Designing a nanobody against a Halobacteriales flavin reductase

How can a binder cover exposed nonpolar side chains when acidic groups lie all around them? This site on a flavin reductase from Halobacteriales mixes aromatic and aliphatic residues with aspartates and glutamates, which give up their surrounding water at a cost.

Target sequence: MSVDGDTFRRIMGNFATGCTVMTLPGEEPHGMTANAVSSVSLDPPLVLVCVDHETECYERLSGDTDSYCLNVLAADQQDLGDHFANIVELDDDPFETRPTRTEATGAPIFEESLAYIDCTVDAAHEAGDHTIYVGHVEATADLNPEKDPILFFRGQWERMDEE

Starting nanobody: EVQLVESGGGLVKPGGSLRLSCAASGRSLSDYLTAWFRQAPGKEREFVSAIGRSGTIYYADSVKGRFTISRDNAKNSLYLQMNSLRAEDTAVYYCAAVEYGWGSMSRHALFYWGQGTLVTVSS

Structure prediction before any mutation:
């Protein structure tokens, strides 16, 4: 007997997280909203992201793409999170209209984010219906440390309580 | 769990107006991002408008300035006011409540759909 998938997803929702937009470099840059992210190591500096096999990110990372950036979202970036989660459609392409730059890998960095973690793929570990992409951090910095994070809890966006 | 029932569709001439309603039961709409989608014959379902839990409002480019989304939490209802209707607005309109997935969020979102209401814009 295996754990019911809907139950498992609901229980994992109790593990409150921040959220990222994972971006990939290329002539046609791509982004995907993801919160299955963790630090892994300080020396060497490693992170991980878990990527579903039925996503464009997986298709690219299993092919020619060997890098990604994790854009740590601020509370005022819910619309970006909804766009790259394919929940809503923004008026125009965020890669063309939002302030962006690149650092080490060519993956787009959304400058309005809290921070970025720009990585080359160090290892890929297939695990069920996902692959764990361990990233070696090539560049990382705070962008807007004064902003609050956007939070994710029980299947919905949440915010820090400032009052 | 949440159940959604749309109403207010019908036949209208170009330039006319309709107001769609979506009544929810089982759960409060205030707990969800709630949205309108539409599907024209032979096309894929497309985003129209959404209102988030915090009140953030989104519109597709094709409807911006003509359509207005609103939510009445006391009546547990979502609305779409459609003005300046055009032939290309003809579609079945669906109300949705969204529960985001964990991990690769776009892949695992749960949409709770209504049955749809037909809007026909024709002279």
């Amino acid at each position: 007997m295996s754990v019911d998938g809907d139950t498992f997803r609901r229980i994992m929702g109790n593990f409150a997280t921040g959220c990222t937009v994972m971006t990939l470099p290329g002539e046609e840059p791509h982004g995907m909203t993801a919160n299955a992210v963790s630090s892994v190591s300080l020396d060497p500096p490693l992170v991980l992201v878990c990527v579903d096999h039925e996503t464009e990110c997986y298709e690219r990372l299993s092919g020619d793409t060997d890098s990604y950036c994790l854009n740590v979202l601020a509370a005022d970036q819910q619309d970006l999170g909804d766009h790259f989660a394919n929940i809503v459609e923004l008026d125009d392409d965020p890669f063309e209209t939002r302030p962006t730059r690149t650092e080490a890998t060519g993956a787009p960095i959304f400058e309005e984010s809290l921070a970025y973690i720009d990585c080359t793929v160090d290892a890929a570990h297939e695990a069920g219906d996902h692959t764990i992409y361990v990233g070696h951090v090539e560049a990382t910095a705070d962008l807007n440390p004064e902003k609050d994070p956007i939070l994710f809890f029980r299947g919905q966006w949440e915010r820090m309580d400032e009052e | 769990e949440v159940q959604l029932v749309e109403s207010g569709g019908g036949l209208v001439k170009p330039g006319g107006s309709l107001r769609l309603s979506c009544a929810a039961s089982g759960r409060s709409l205030s707990d969800y991002l709630t949205a309108w989608f539409r599907q024209a014959p032979g096309k894929e379902r497309e985003f129209v408008s959404a209102i988030g839990r915090s009140g953030t409002i989104y519109y597709a480019d094709s409807v911006k300035g003509r359509f207005t989304i609103s939510r009445d939490n006391a009546k547990n209802s979502l609305y779409l006011q459609m003005n300046s209707l055009r032939a290309e607005d003809t579609a079945v309109y669906y109300c949705a409540a969204v529960e985001y997935g964990w991990g690769s969020m776009s892949r695992h979102a749960l949409f709770y759909w209504g049955q749809g209401t037909l809007v026909t814009v024709s002279s």

All structures and outcomes here are computed, reflecting a model's assessment of the interface rather than any measurement. Each candidate is built on the running best and compared with it. Replacements are always in the binder, and numbering is sequential along each chain, with no antibody scheme.

1. What does W102->V + L110->E do to the starting design? Predicted affinity falls. Originally, in CDR3, binder W102 rests against target M12, N35, A36 and F152, and binder L110 against target R9. The candidate cannot be placed reliably on the target, so lost packing is only a possible explanation.

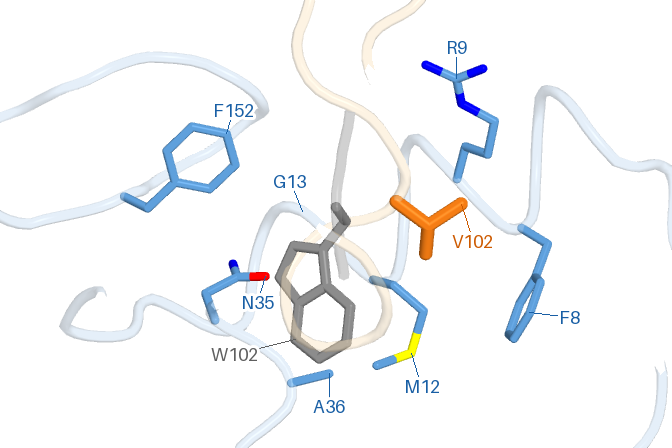
W102->V is shown with the old side chain in gray, the new in orange, and target residues including M12, N35 and F152 in blue. The close-ups each come from a single predicted structure, whose polar contacts are dashed; the description keeps to bonds found in a majority of the models.

2. How does L33->Y + F111->W fare? It ranks worse, leaving the starting design as the running best. Both original side chains lean on target I87. Larger ones may crowd that spot, but there is no dependable model of this complex to check.

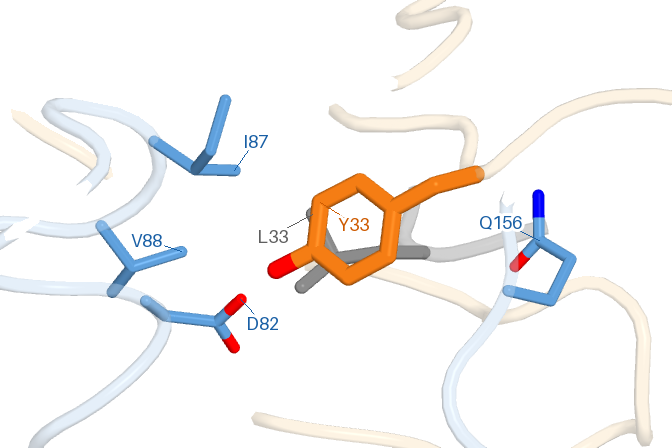
L33->Y is shown with target D82, I87, V88 and Q156.

3. What follows from G52->S + S54->T in CDR2? Computed binding goes up, and both replacements are carried forward. These positions had little or no target contact, and now both hydrogen-bond to target Q78. Binder T54 also lies against target W157 and R159. These gains plausibly outweigh the loss of binder L33's packing against target I87.

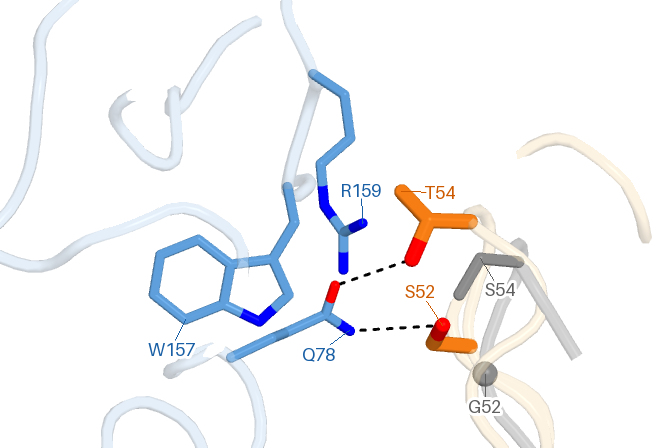
G52->S + S54->T is shown with target Q78, W157 and R159.

4. Does R107->K + L110->K change the ranking? The candidate ranks better and becomes the running best. Binder K107 gives up arginine's salt bridges to target D52 and E54 but hydrogen-bonds to the latter's backbone. Where leucine only grazed target R9, binder K110 forms a salt bridge with target D6. That new charge pair may drive the gain, though neither replacement is tested alone.

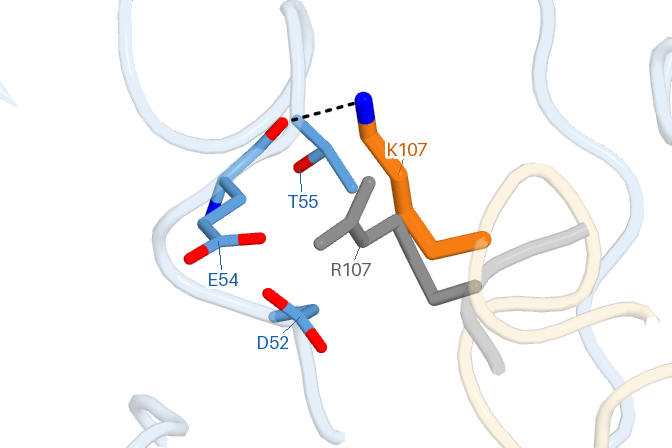
R107->K is shown with target D52, E54 and T55.

5. What happens with R53->Y + T54->N? Predicted affinity falls sharply. Tyrosine hydrogen-bonds to the backbone of target W157 and E158 but cannot reproduce arginine's salt bridge to the latter. Asparagine keeps the bond to target Q78 while losing threonine's packing on target W157, E158 and R159. The added hydrogen bonds apparently do not repay the lost charge and packing.

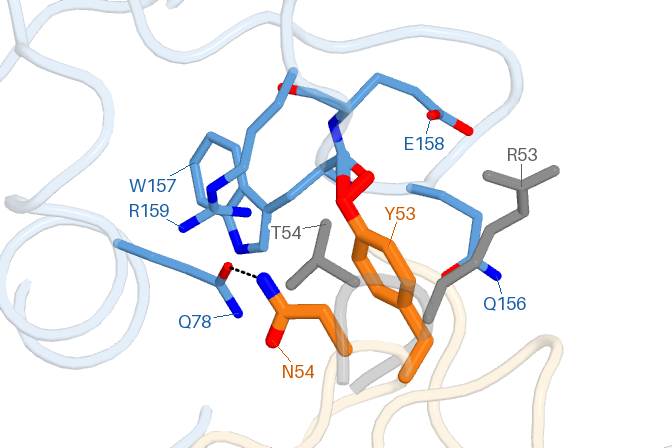
R53->Y + T54->N is shown with target Q78, W157, E158 and R159.

6. Where does Y100->L + H108->N rank? It ranks worse than the running best. Leucine preserves much of tyrosine's nonpolar contact but loses its hydrogen bonds to target D82 and W157. Asparagine drops histidine's bond to target D52. Either polar loss could matter, as could the reduced packing of binder T54.

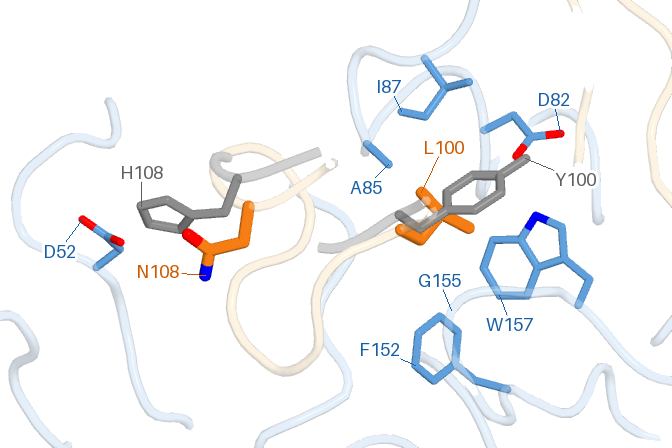
Y100->L + H108->N is shown with target D52, D82, F152 and W157.

7. What is the effect of D31->T + W102->F? Computed binding goes down steeply. In CDR1, binder position 31 loses its backbone hydrogen bond to target Q156. Phenylalanine retains target M12 but leaves tryptophan's other partners, and binder S104 loses its bonds to the backbone of target C50 and D52. The disturbance seems to spread along CDR3.

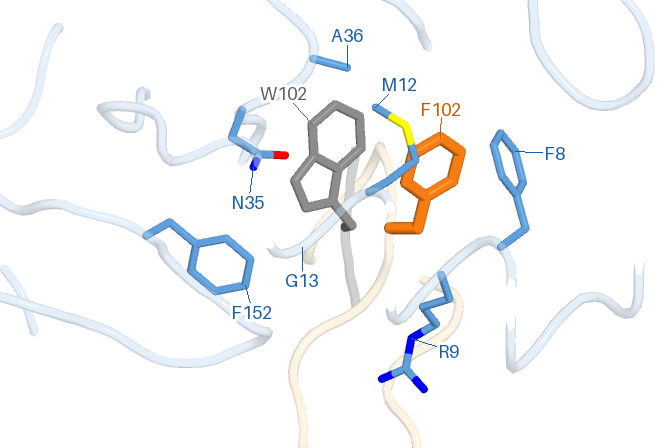
W102->F is shown with target M12, N35, A36 and F152.

8. How does L33->W + Y100->F compare? It is expected to be a much weaker binder. Tryptophan adds packing on target D82, I87 and V88 and a hydrogen bond to that aspartate. Phenylalanine occupies roughly tyrosine's place but, lacking the hydroxyl, makes no hydrogen bond to target D82 or W157. This suggests the hydroxyl matters, although bulk at binder position 33 may also cost something.

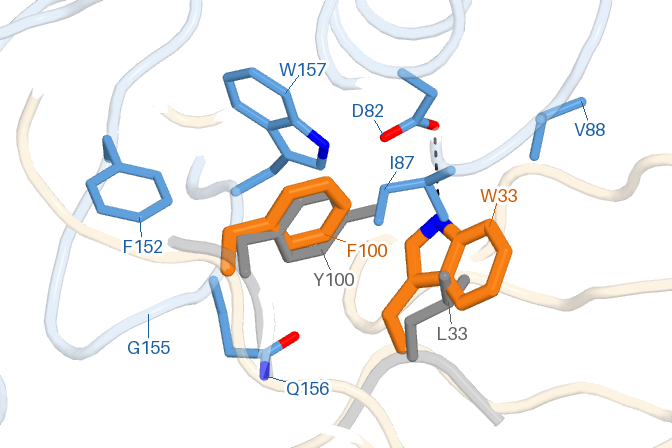
L33->W + Y100->F is shown with target D82, I87, V88 and W157.

9. What comes of R53->K + W102->Q? Predicted affinity rises sharply, making this the running best. Lysine keeps the salt bridge to target E158 and now packs against it too. Glutamine only brushes target G13, N35 and F152, where tryptophan packed broadly. The contacts do not explain so large a gain, and neither replacement can be credited separately.

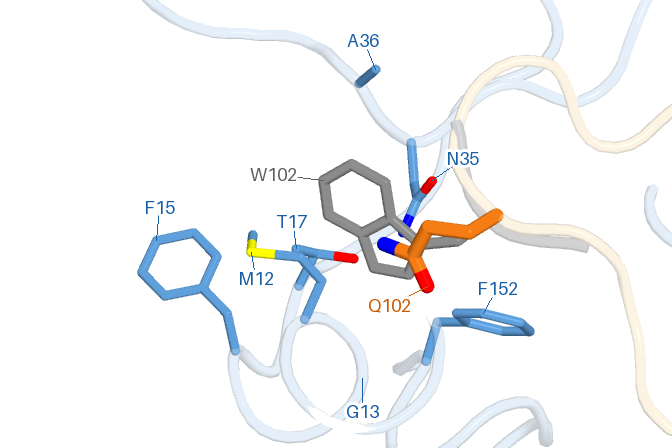
W102->Q is shown with target M12, G13, N35 and F152.

10. What about K53->F + Q102->T? This candidate ranks far worse and has no trustworthy placement. Phenylalanine lacks the charge that paired lysine with target E158, a plausible cause. Threonine replaces a glutamine that had little contact, so its share is unclear.

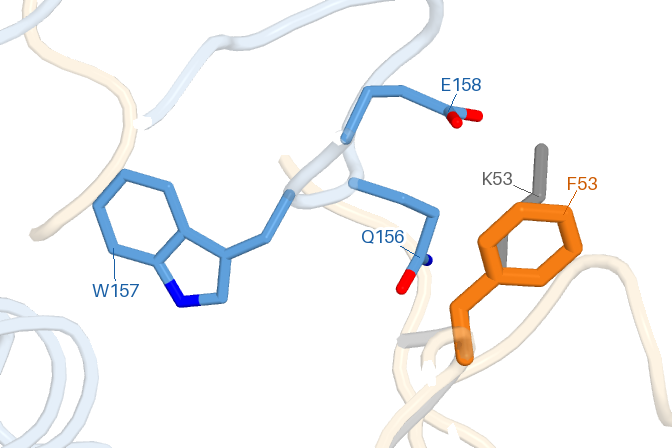
K53->F is overlaid on the earlier design's pose beside target Q156, W157 and E158.

11. Which way does Y100->I + S104->E move the prediction? Computed binding goes far down. Isoleucine still touches target I87, F152 and W157 but forfeits tyrosine's hydrogen bonds to target D82 and W157. Glutamate gains a bond to target H130, yet loses serine's bond to the backbone of target C50 and brings negative charge near target D52. Repulsion probably compounds the losses.

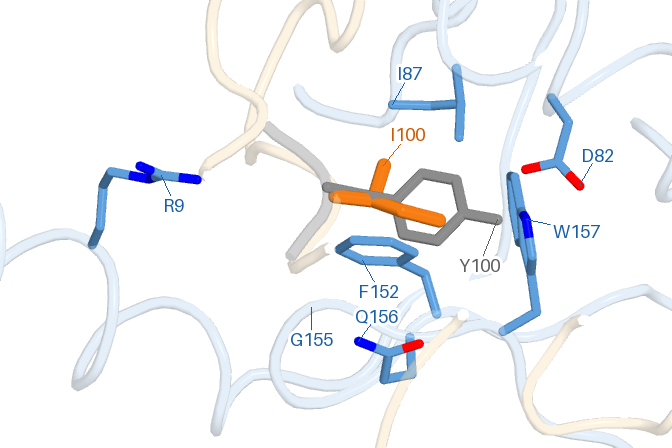
Y100->I is shown with target D82, I87, F152 and W157.

12. What results from G103->I + S104->I? A much weaker binder is expected. Binder position 103 trades glycine's backbone hydrogen bonds with target N35 for packing on target A36. Its neighbor leaves target M32, C50 and D52 for target T33, N35, F152 and W157. The branched side chains appear to shift the loop, and CDR2 also loses its bonds to target Q78.

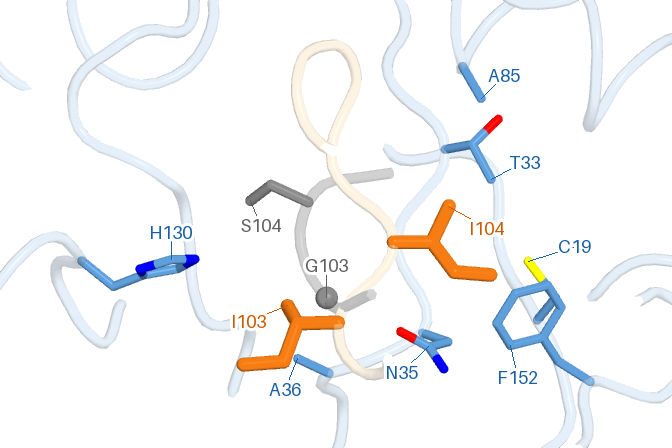
G103->I + S104->I is shown with target T33, N35, A36 and F152.

13. How does the design respond to T54->Y + Q102->Y? Its predicted affinity falls a long way. Binder Y54 reaches the backbone of target R159, but both it and binder S52 lose their hydrogen bonds to target Q78. Binder Y102 packs on target M12, N35 and F152 more than glutamine did, apparently without making up the deficit.

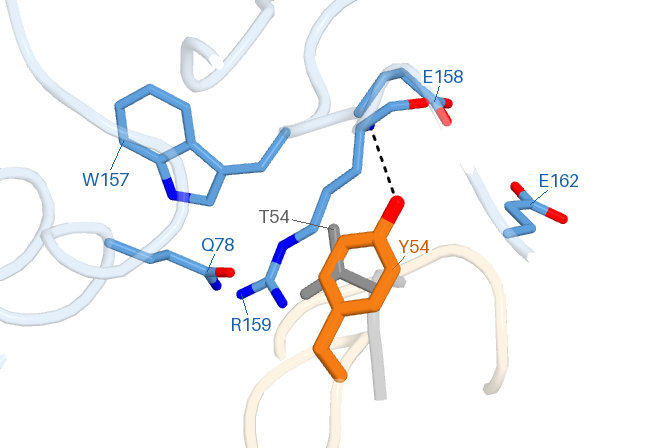
T54->Y is shown with target Q78, W157, E158 and R159.

14. What does E99->Y + S104->R bring? It ranks far worse, with no reliable bound arrangement. Binder E99 only skimmed the target, whereas binder S104 hydrogen-bonded to the backbone of target C50 and D52. Arginine may be too long for that niche despite the nearby negative charge.

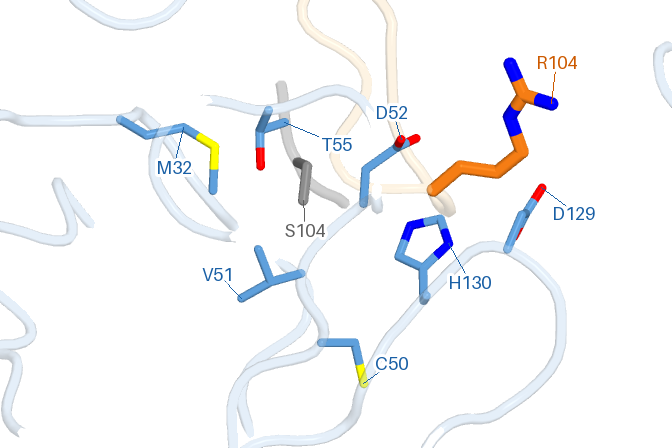
S104->R is overlaid on the earlier design's pose beside target M32, C50, D52 and H130.

15. How does G101->R + S106->R turn out? Computed binding goes down greatly. Binder G101 made only glancing contact, while binder S106 rested on target M32 and bonded through its backbone to target N86. The new complex is too uncertain to interpret, though the arginines might crowd or reshape the loop.

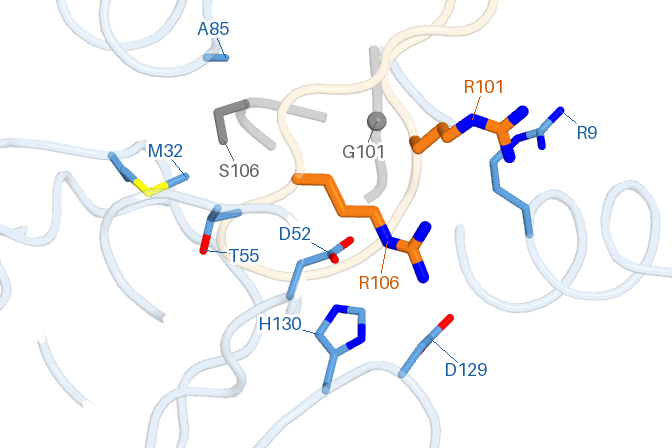
G101->R + S106->R is overlaid on the earlier design's pose beside target R9, M32, D52 and A85.

16. What is predicted for T54->V + K110->Q? The candidate is expected to be a far weaker binder. Valine resembles threonine in shape but cannot hydrogen-bond to target Q78, and neutral glutamine gives up lysine's salt bridge to target D6. New contacts from binder D31 and T56 seem insufficient to offset these losses.

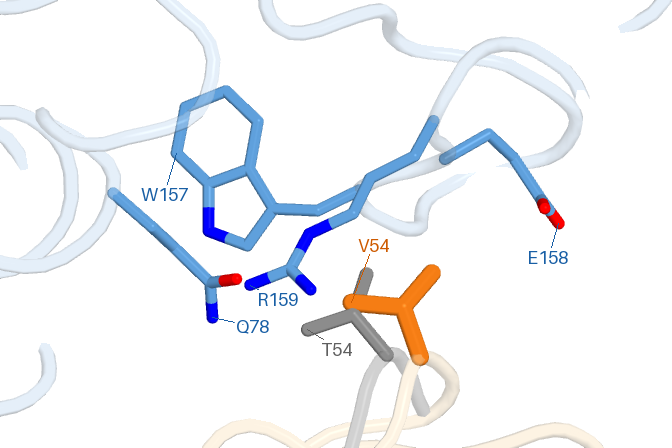
T54->V is shown with target Q78, W157, E158 and R159.

The overall best is candidate 9, carrying G52->S + R53->K + S54->T + W102->Q + R107->K + L110->K. It ranks far better than the start, and its interface is predicted with confidence.

Final sequence: EVQLVESGGGLVKPGGSLRLSCAASGRSLSDYLTAWFRQAPGKEREFVSAISKTGTIYYADSVKGRFTISRDNAKNSLYLQMNSLRAEDTAVYYCAAVEYGQGSMSKHAKFYWGQGTLVTVSS

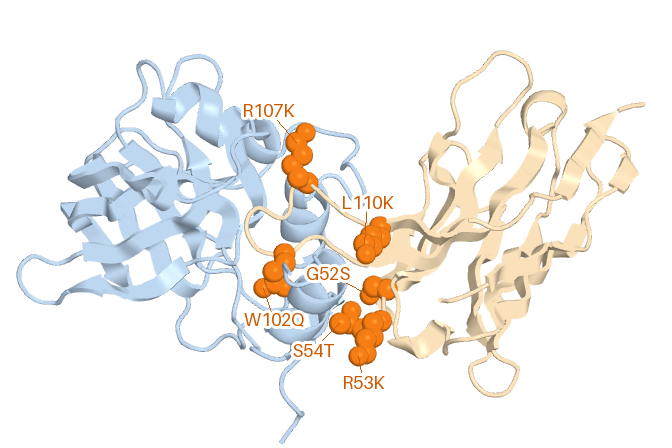
The final complex is shown with the target in pale blue, the binder in pale orange, and side chains that differ from the start as orange spheres.

What does this target want from a binder? Because replacements come in pairs, preferences at single positions are inferences. In CDR3, the predictions favor tyrosine at binder position 100, combining packing on target I87, F152 and W157 with hydrogen bonds to target D82 and W157. They favor small residues at binder positions 103 and 104, where glycine bonds to target N35 and serine to the backbone of target C50 and D52. Binder M105, never varied, packs on target C19, F152 and W157, and binder H108 bonds to target D52. Glutamine accompanies the best result at binder position 102, for reasons the contacts leave open.

Around this core, the predictions favor small hydroxyl side chains at binder positions 52 and 54, facing target Q78, and lysines at binder positions 53 and 110, paired with target E158 and D6 respectively. They disfavor removing those hydroxyls or charges, placing an acid beside target D52, and adding bulk at binder position 33 or at the small residues of CDR3. Even on this acidic surface, positive charge appears useful only where it fits.